The target is a DUF222 domain-containing protein from Agromyces.

Target sequence: MSERPPVRSATDALLEASALWILGDSPPGFLVDAAVEATVAGLDSPALHELAGMSDADSPWDLREALGRALVELDASVPDPRDPATLQLALRELAAQFLHERISIRELVDRARSVIDEGAGTPHEAEALLAAGEALDAGRITAHQAQLDALDWAAGLTRA

Starting minibinder: MRRRSEEDEFLDWLIAELLRELRQAYEEYKYYRRRRDRAAARYYRRRIRFLARVLFRAVRRRAA

Predicted complex (target, then binder):
Amino acid sequence: MSERPPVRSATDALLEASALWILGDSPPGFLVDAAVEATVAGLDSPALHELAGMSDADSPWDLREALGRALVELDASVPDPRDPATLQLALRELAAQFLHERISIRELVDRARSVIDEGAGTPHEAEALLAAGEALDAGRITAHQAQLDALDWAAGLTRA
Amino acid sequence: MRRRSEEDEFLDWLIAELLRELRQAYEEYKYYRRRRDRAAARYYRRRIRFLARVLFRAVRRRAA
Repeated sequence: MSERPPVRSATDALLEASALWILGDSPPGFLVDAAVEATVAGLDSPALHELAGMSDADSPWDLREALGRALVELDASVPDPRDPATLQLALRELAAQFLHERISIRELVDRARSVIDEGAGTPHEAEALLAAGEALDAGRITAHQAQLDALDWAAGLTRA
Repeated sequence: MRRRSEEDEFLDWLIAELLRELRQAYEEYKYYRRRRDRAAARYYRRRIRFLARVLFRAVRRRAA
């Protein structure tokens, strides 16, 4: 039996984290964590190693420069916030963070709303999650049911 | 003109060691996060940050 993780390549994971950072209104901690994860996964890029050692004390410009160099070294491009594909990448990263229990359902819904506001268009892929968040806020479903709905949403998004 | 040196060989070795230690610290962090051991998870998160900063400095020095 294969023991390989089925979800995504290390470069794809870094691109998803990059997209979320570019669209999100969040501190750089998740981006730096993604650089650490990519390094641990074996991506061999000096700029990636530099990014992994940066922090919220570094300017967003310096973080963006290190990220750009890392992505070039890995034969990838920095996600463009005007590209609808960038919102898709950001939602996949949020789904991954939720599946790995790094964020709560409240954080997931709040950040999904935020990136949809910042990104290009309104993705149909987020409709089920947003509906679950609204139903939870209104008291129409329990926290347990909302958790199950969000897990189903996240699994469906990462399966494609 | 870039010149190879014993320092470059040492830095290459150091970067490799830091990457190994970083991987180990990251696995410990994930383990204790999953177990909800907040004190241990916090310890390994700080260790990850320390190792990543040393790695950053080593990489910068190697490129100079």

All structures and mutation effects described here come from computational predictions, not from measurements.

Q: What do Y26R and F56Y do to the starting binder?

A: They are predicted to weaken binding severely. Binder Y26 originally hydrogen-bonds to target E37 and rests against V40, while binder F56 lies over target E50 and G53. The variant cannot be placed reliably on the target, so neither mutation can be singled out. The starting design remains the current lead.

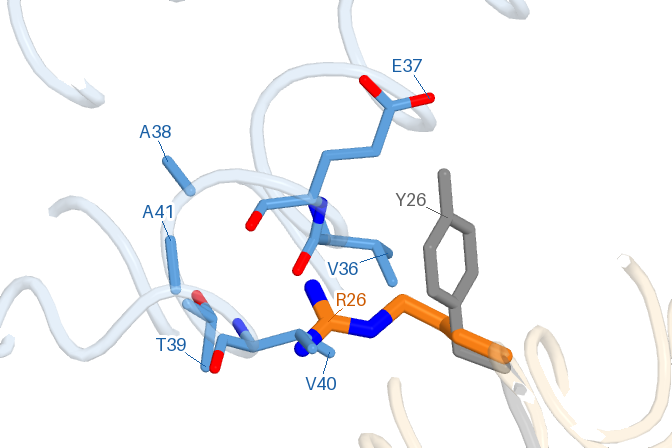
Y26R is overlaid on the earlier pose near target V36, E37 and V40, with the old side chain gray, the new one orange and target residues blue. Throughout, dashed lines are the polar contacts of just the one model drawn; a bond that most other predictions lack is treated as absent in the text.

Q: How does the binder respond to L19R with L55Y?

A: Computed binding goes down sharply. These leucines, one on each binder helix, both lean on target H49, and no dependable binding geometry emerges after the change. Longer, more polar side chains may fit poorly there.

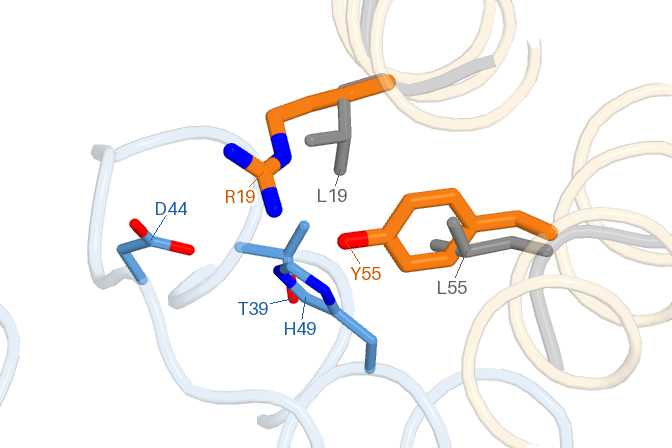
L19R and L55Y are overlaid on the earlier pose beside target T39, D44 and H49.

Q: What about R45H and F56W, both on the second helix?

A: Predicted binding is greatly improved. Binder R45 forms a salt bridge with target D33, whereas H45 sits against that aspartate and hydrogen-bonds to it. The ring at binder position 56 shifts from target E50 and G53 to H49 and E50.

Elsewhere, binder L22 meets target V40, binder R49 hydrogen-bonds to the backbone of target G29, and binder A52 meets the target's own A52. Binder L19 and R60 let go of target H49 and E50, respectively. The helices may be seating better overall, though the credit cannot be divided between the mutations. Both enter the current lead.

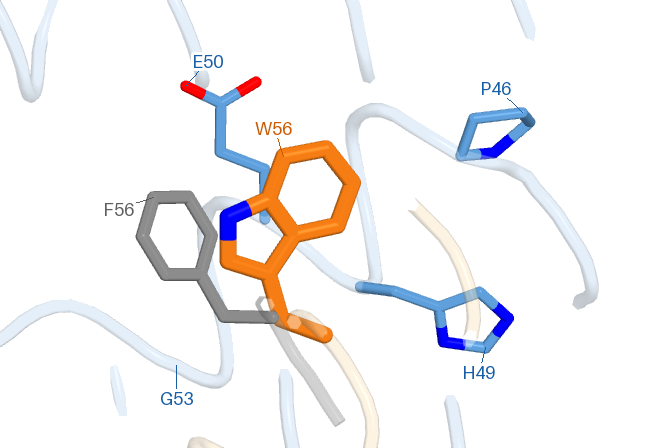
F56W is shown with target P46, H49, E50 and G53.

Q: What happens with R23Y on the first helix?

A: It is predicted to impair binding. Arginine and tyrosine both lie against target V40, so the contacts do not explain the loss. The current lead keeps R23.

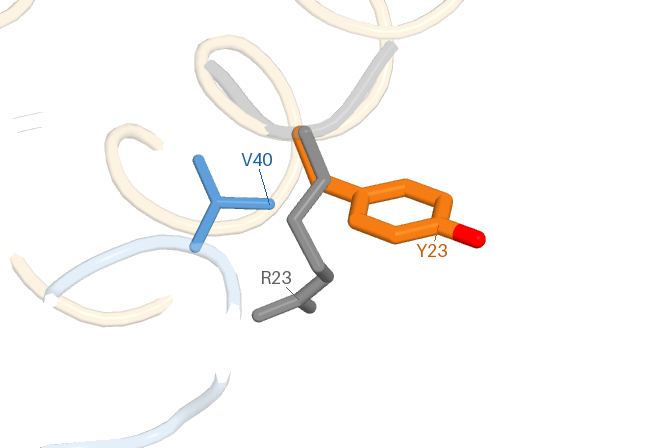
R23Y is shown beside target V40.

Q: How do H45S and R53N fare together?

A: They are predicted to be very harmful. Binder S45 has no lasting contact in place of histidine's hold on target D33. Binder N53 stays against target G53 and adds a hydrogen bond to its backbone, and binder R23 gains one to the backbone of target V40.

However, binder Y26 loses its hydrogen bond to target E37, and binder R33 and R36 lose their links to target E101. The new bonds apparently cannot offset these losses, and the variant is dropped.

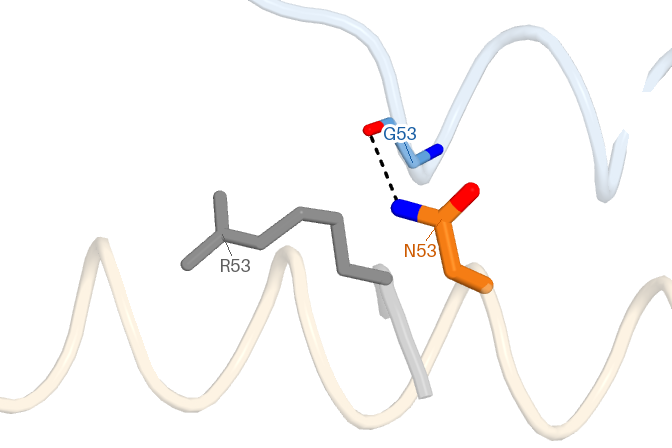
R53N is shown beside target G53.

Q: What is the effect of Y29D?

A: Predicted binding is reduced. Binder Y29, on the first helix, only grazes target R102. Aspartate could in principle pair with that arginine, but it makes no steady contact, perhaps because it is too short. Binder R33 also loses its hydrogen bond to the backbone of target E101. The current lead stands.

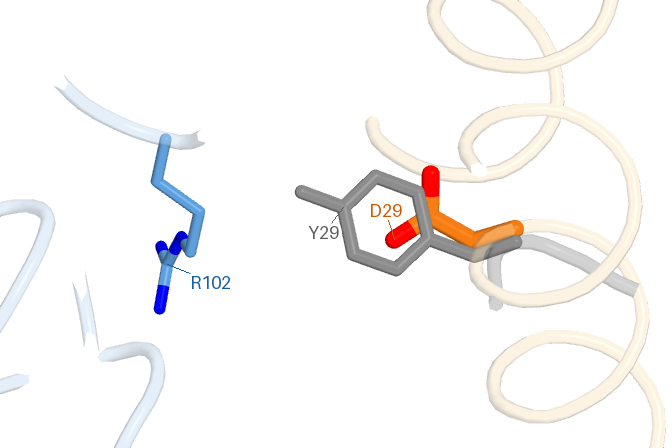
Y29D is shown with target R102.

Q: What if two leucines become phenylalanines, with L22F and L55F?

A: Computed binding goes down steeply. Binder L22 nestles against target V36 and V40, and binder L55 brushes target T39 and H49. The variant has no trustworthy placement and is set aside. Phenylalanine is hydrophobic too, but its rigid ring may be too bulky at one or both sites.

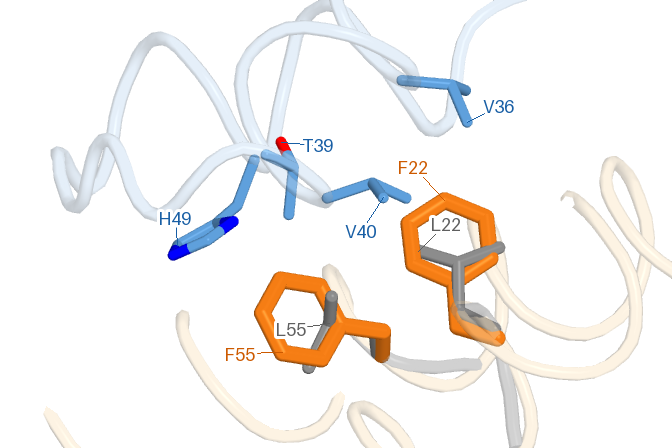
L22F and L55F are overlaid on the earlier pose with target V36, T39, V40 and H49.

Q: What does Y29W do?

A: It is predicted to strengthen binding. Tryptophan turns tyrosine's glancing contact with target R102 into real packing, plausibly because its broad ring system gives arginine more surface to lie against. The hydrogen bond from binder R33 to target E101 disappears, as it does with Y29D, so that loss alone seems not to decide the outcome. W29 joins the current lead.

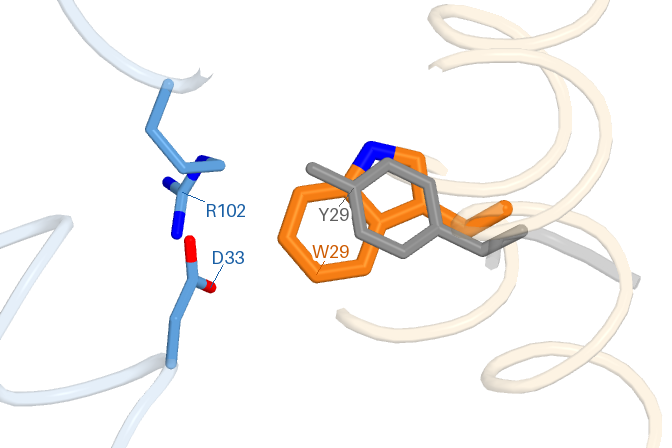
Y29W is shown with target D33 and R102.

Q: Does swapping one positive residue for another, R53K, matter?

A: Predicted binding is essentially unchanged. Binder R53 only skims target G53 and S55, and lysine likewise skims G53. With the charge preserved, there is probably little at stake at this fringe of the interface. The current lead retains R53.

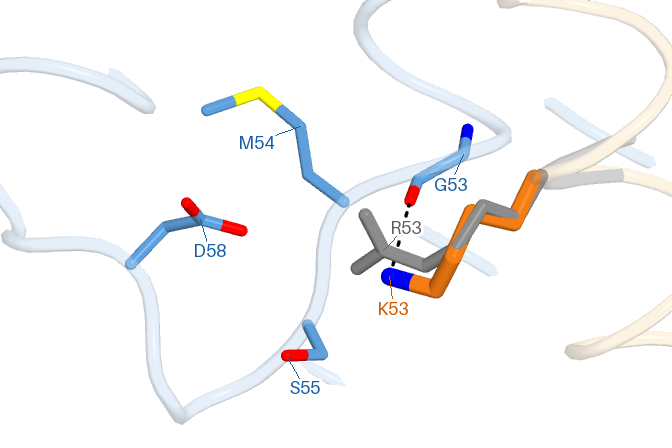
R53K is shown near target G53, M54, S55 and D58.

Q: What comes of H45F with I48E?

A: The pair is predicted to impair binding badly. Binder H45 gives up its hydrogen bond to target D33, and binder I48 its contact with target V36. Neither replacement engages the target consistently, and the binder adopts a different pose. A likely reading is that the chemistry is reversed, with a nonpolar ring offered to an aspartate and a charge to a valine. Neither mutation is kept.

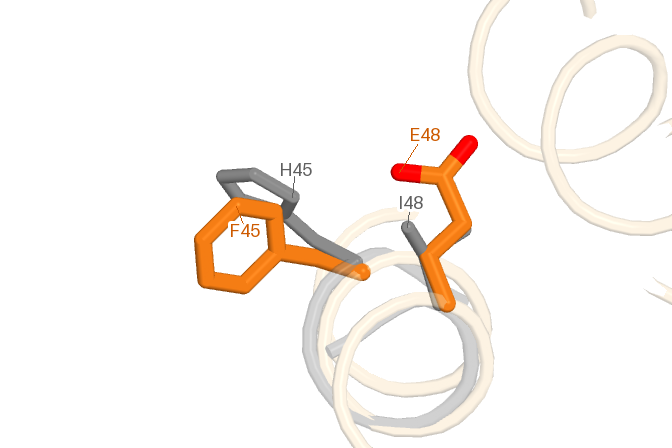
H45F and I48E are shown with the old binder overlaid on the variant's pose and no target residues drawn.

Q: How does A52Q turn out?

A: Predicted binding is greatly reduced. Binder A52 sits directly against target A52, and with glutamine no convincing complex forms. Facing alanines let helices approach closely, so the longer side chain probably has nowhere to go. Alanine stays.

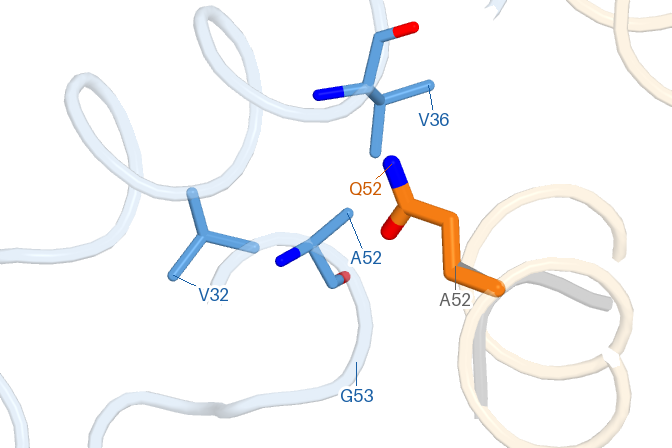
A52Q is overlaid on the earlier pose among target V32, V36, A52 and G53.

Q: And H45F paired with R53I?

A: This is predicted to weaken binding drastically, and the binder's position becomes uncertain. Since binder R53 has only a faint contact with target G53 and S55, suspicion falls on removing the hydrogen bond between binder H45 and target D33. R53I could still contribute. The current lead is unchanged.

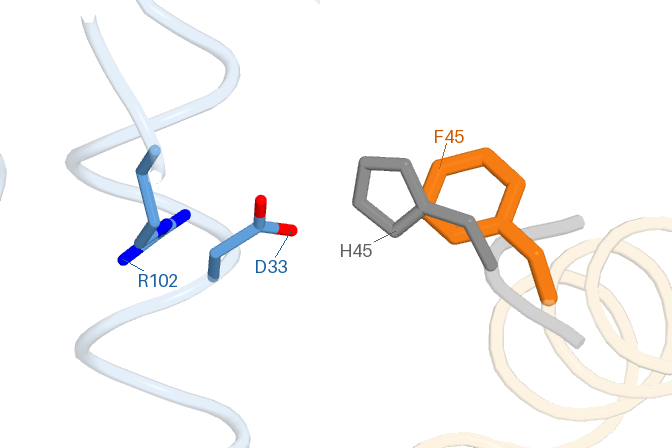
H45F is shown with target D33 and R102.

Q: What happens when Y26A and I48T shrink two side chains?

A: They are predicted to be harmless, though they bring no clear gain and are not adopted. Binder A26 loses tyrosine's hydrogen bond to target E37 and hardly reaches E37 or V40. Binder T48 keeps just a trace of isoleucine's contact with target V36.

Binder W29 gains contact with target D33, which may compensate. Even a well-connected residue like Y26 can be dispensable, so its removal alone may not explain the earlier Y26R and F56Y result.

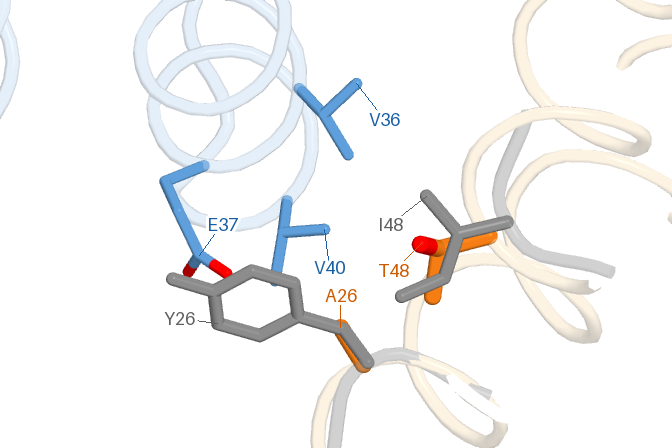
Y26A and I48T are shown with target V36, E37 and V40.

Q: How do W56R and V59I compare with the current lead?

A: Computed binding goes down. Binder R56 trades tryptophan's contact with target H49 for one with G53, and forms salt bridges with target E50 and D58. Binder R60 also pairs with target E50, while binder R49 slips off target V32. Binder I59 touches target H49 just as valine does.

Surface salt bridges compete with water and may be worth less here than a broad aromatic contact, although V59I is not ruled out. The variant is discarded.

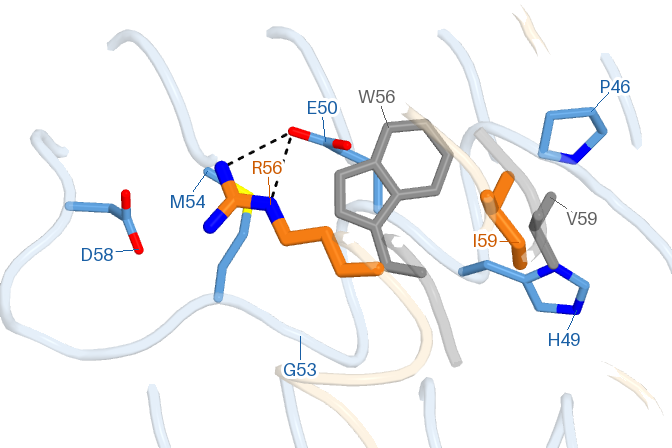
W56R and V59I are shown with target P46, H49, E50, G53 and D58.

Q: What about L55H and A63L, toward the binder's C-terminus?

A: They are predicted to improve binding. Binder H55 settles against target H49, which leucine only brushes. Binder L63 reaches target P46, where alanine has no regular partner, and binder L19 picks up target T39. Ring-to-ring contact and added hydrophobic coverage could each help, but their shares are unknown. Both mutations pass into the current lead.

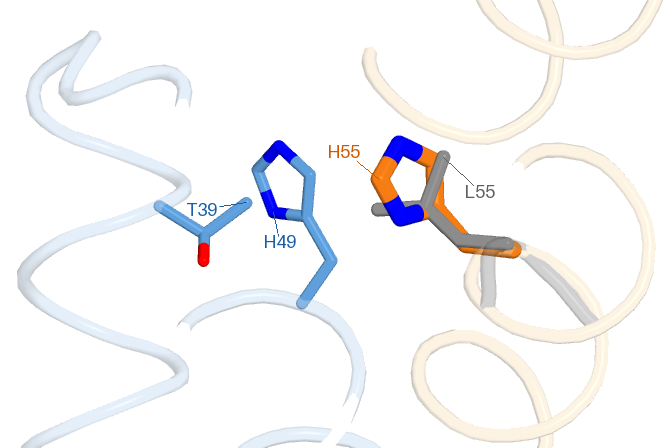
L55H is shown with target T39 and H49.

Q: What do A52V and R53Y do together?

A: Predicted binding is sharply reduced, with no reliable arrangement of the two proteins. Binder R53 makes only slight contact with target G53, whereas binder A52 lies snugly on target A52. Given the A52Q result, even valine may be too large, though the tyrosine could also matter. The current lead stands.

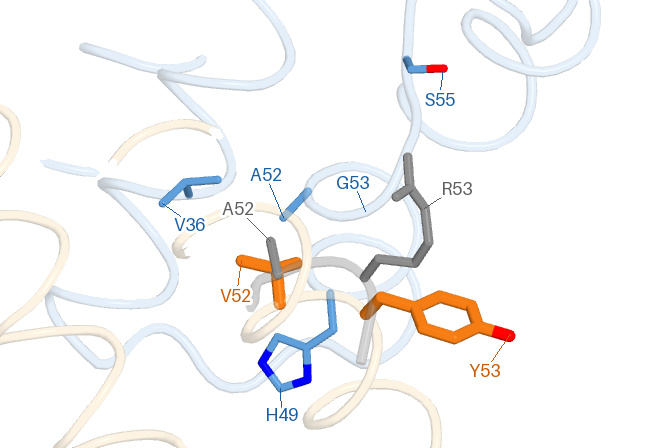
A52V and R53Y are shown with target V36, H49, A52, G53 and S55.

Q: How does the binder take R23P with R49M?

A: The combination is predicted to be highly harmful. In the current lead, binder R23 hydrogen-bonds to the backbone of target V40. Binder R49 bonds to the backbone of target G29, lies along V32 and forms a salt bridge with D33.

The variant cannot be positioned with confidence and is dropped. Methionine cannot reproduce those polar links, and proline tends to disrupt helices, so either could be responsible.

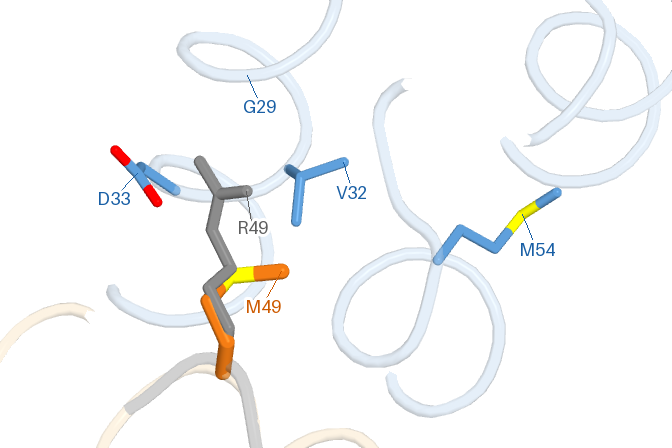
R49M is overlaid on the earlier pose near target G29, V32, D33 and M54.

Q: What is the effect of R49N with A52L?

A: Computed binding goes down markedly, leaving no credible pose to inspect. Asparagine lacks the charge and reach with which binder R49 engages target G29, V32 and D33, and leucine probably crowds target A52. Neither mutation is carried forward.

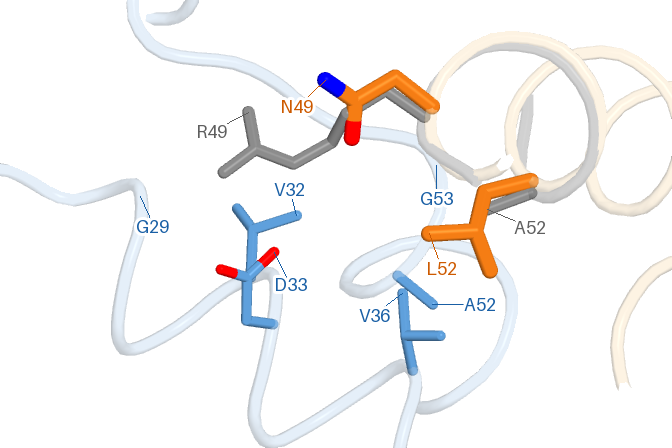
R49N and A52L are overlaid on the earlier pose with target G29, V32, D33 and A52.

Q: How do H45A and R53S fare?

A: They are predicted to weaken binding. Binder A45 loses histidine's contact with target D33, while binder S53 grazes target G53 much as arginine does. Binder R33 regains its hydrogen bond to the backbone of target E101, but binder A52 and target A52 part. This again suggests that H45 helps seat the second helix, although it is never changed alone. The variant is not kept.

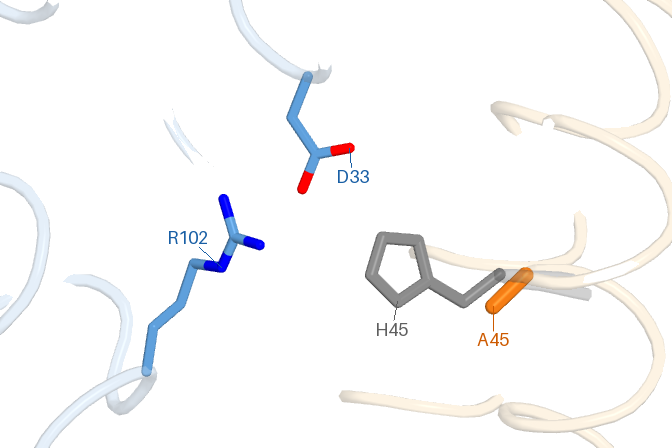
H45A is shown with target D33 and R102.

The best design overall carries Y29W, R45H, L55H, F56W and A63L. Its predicted binding is far stronger than that of the starting design, and its interface is modelled with confidence.

Final sequence: MRRRSEEDEFLDWLIAELLRELRQAYEEWKYYRRRRDRAAARYYHRRIRFLARVHWRAVRRRLA

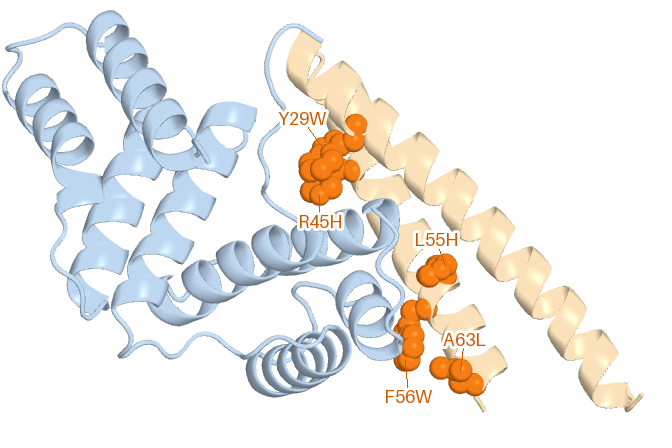
The whole final complex is shown with the target pale blue, the binder pale orange and side chains that differ from the start as orange spheres.

For this target, the predictions favor a close-fitting second helix with polar anchors. That means a small alanine at binder position 52, facing target A52, with binder H45 hydrogen-bonding to target D33 and binder R49 spanning target G29, V32 and D33. Nearby, binder L22 covers target V36 and V40, and binder R23 bonds to the backbone of target V40.

Around this center, they favor rings and nonpolar surface: binder W29 against target R102, and binder H55, W56, V59 and L63 over the target patch of P46, H49 and E50. Binder R36 adds a salt bridge to target E101, though its value is untested. There is some latitude in the binder, as R53K and the Y26A and I48T pair leave predicted binding about the same.

The predictions argue against enlarging binder A52, or placing aspartate at 29 or tyrosine at 23. Less directly, because the evidence comes from paired mutations, they also discourage replacing binder H45 or R49, adding bulk at L22, and giving up W56 for salt bridges.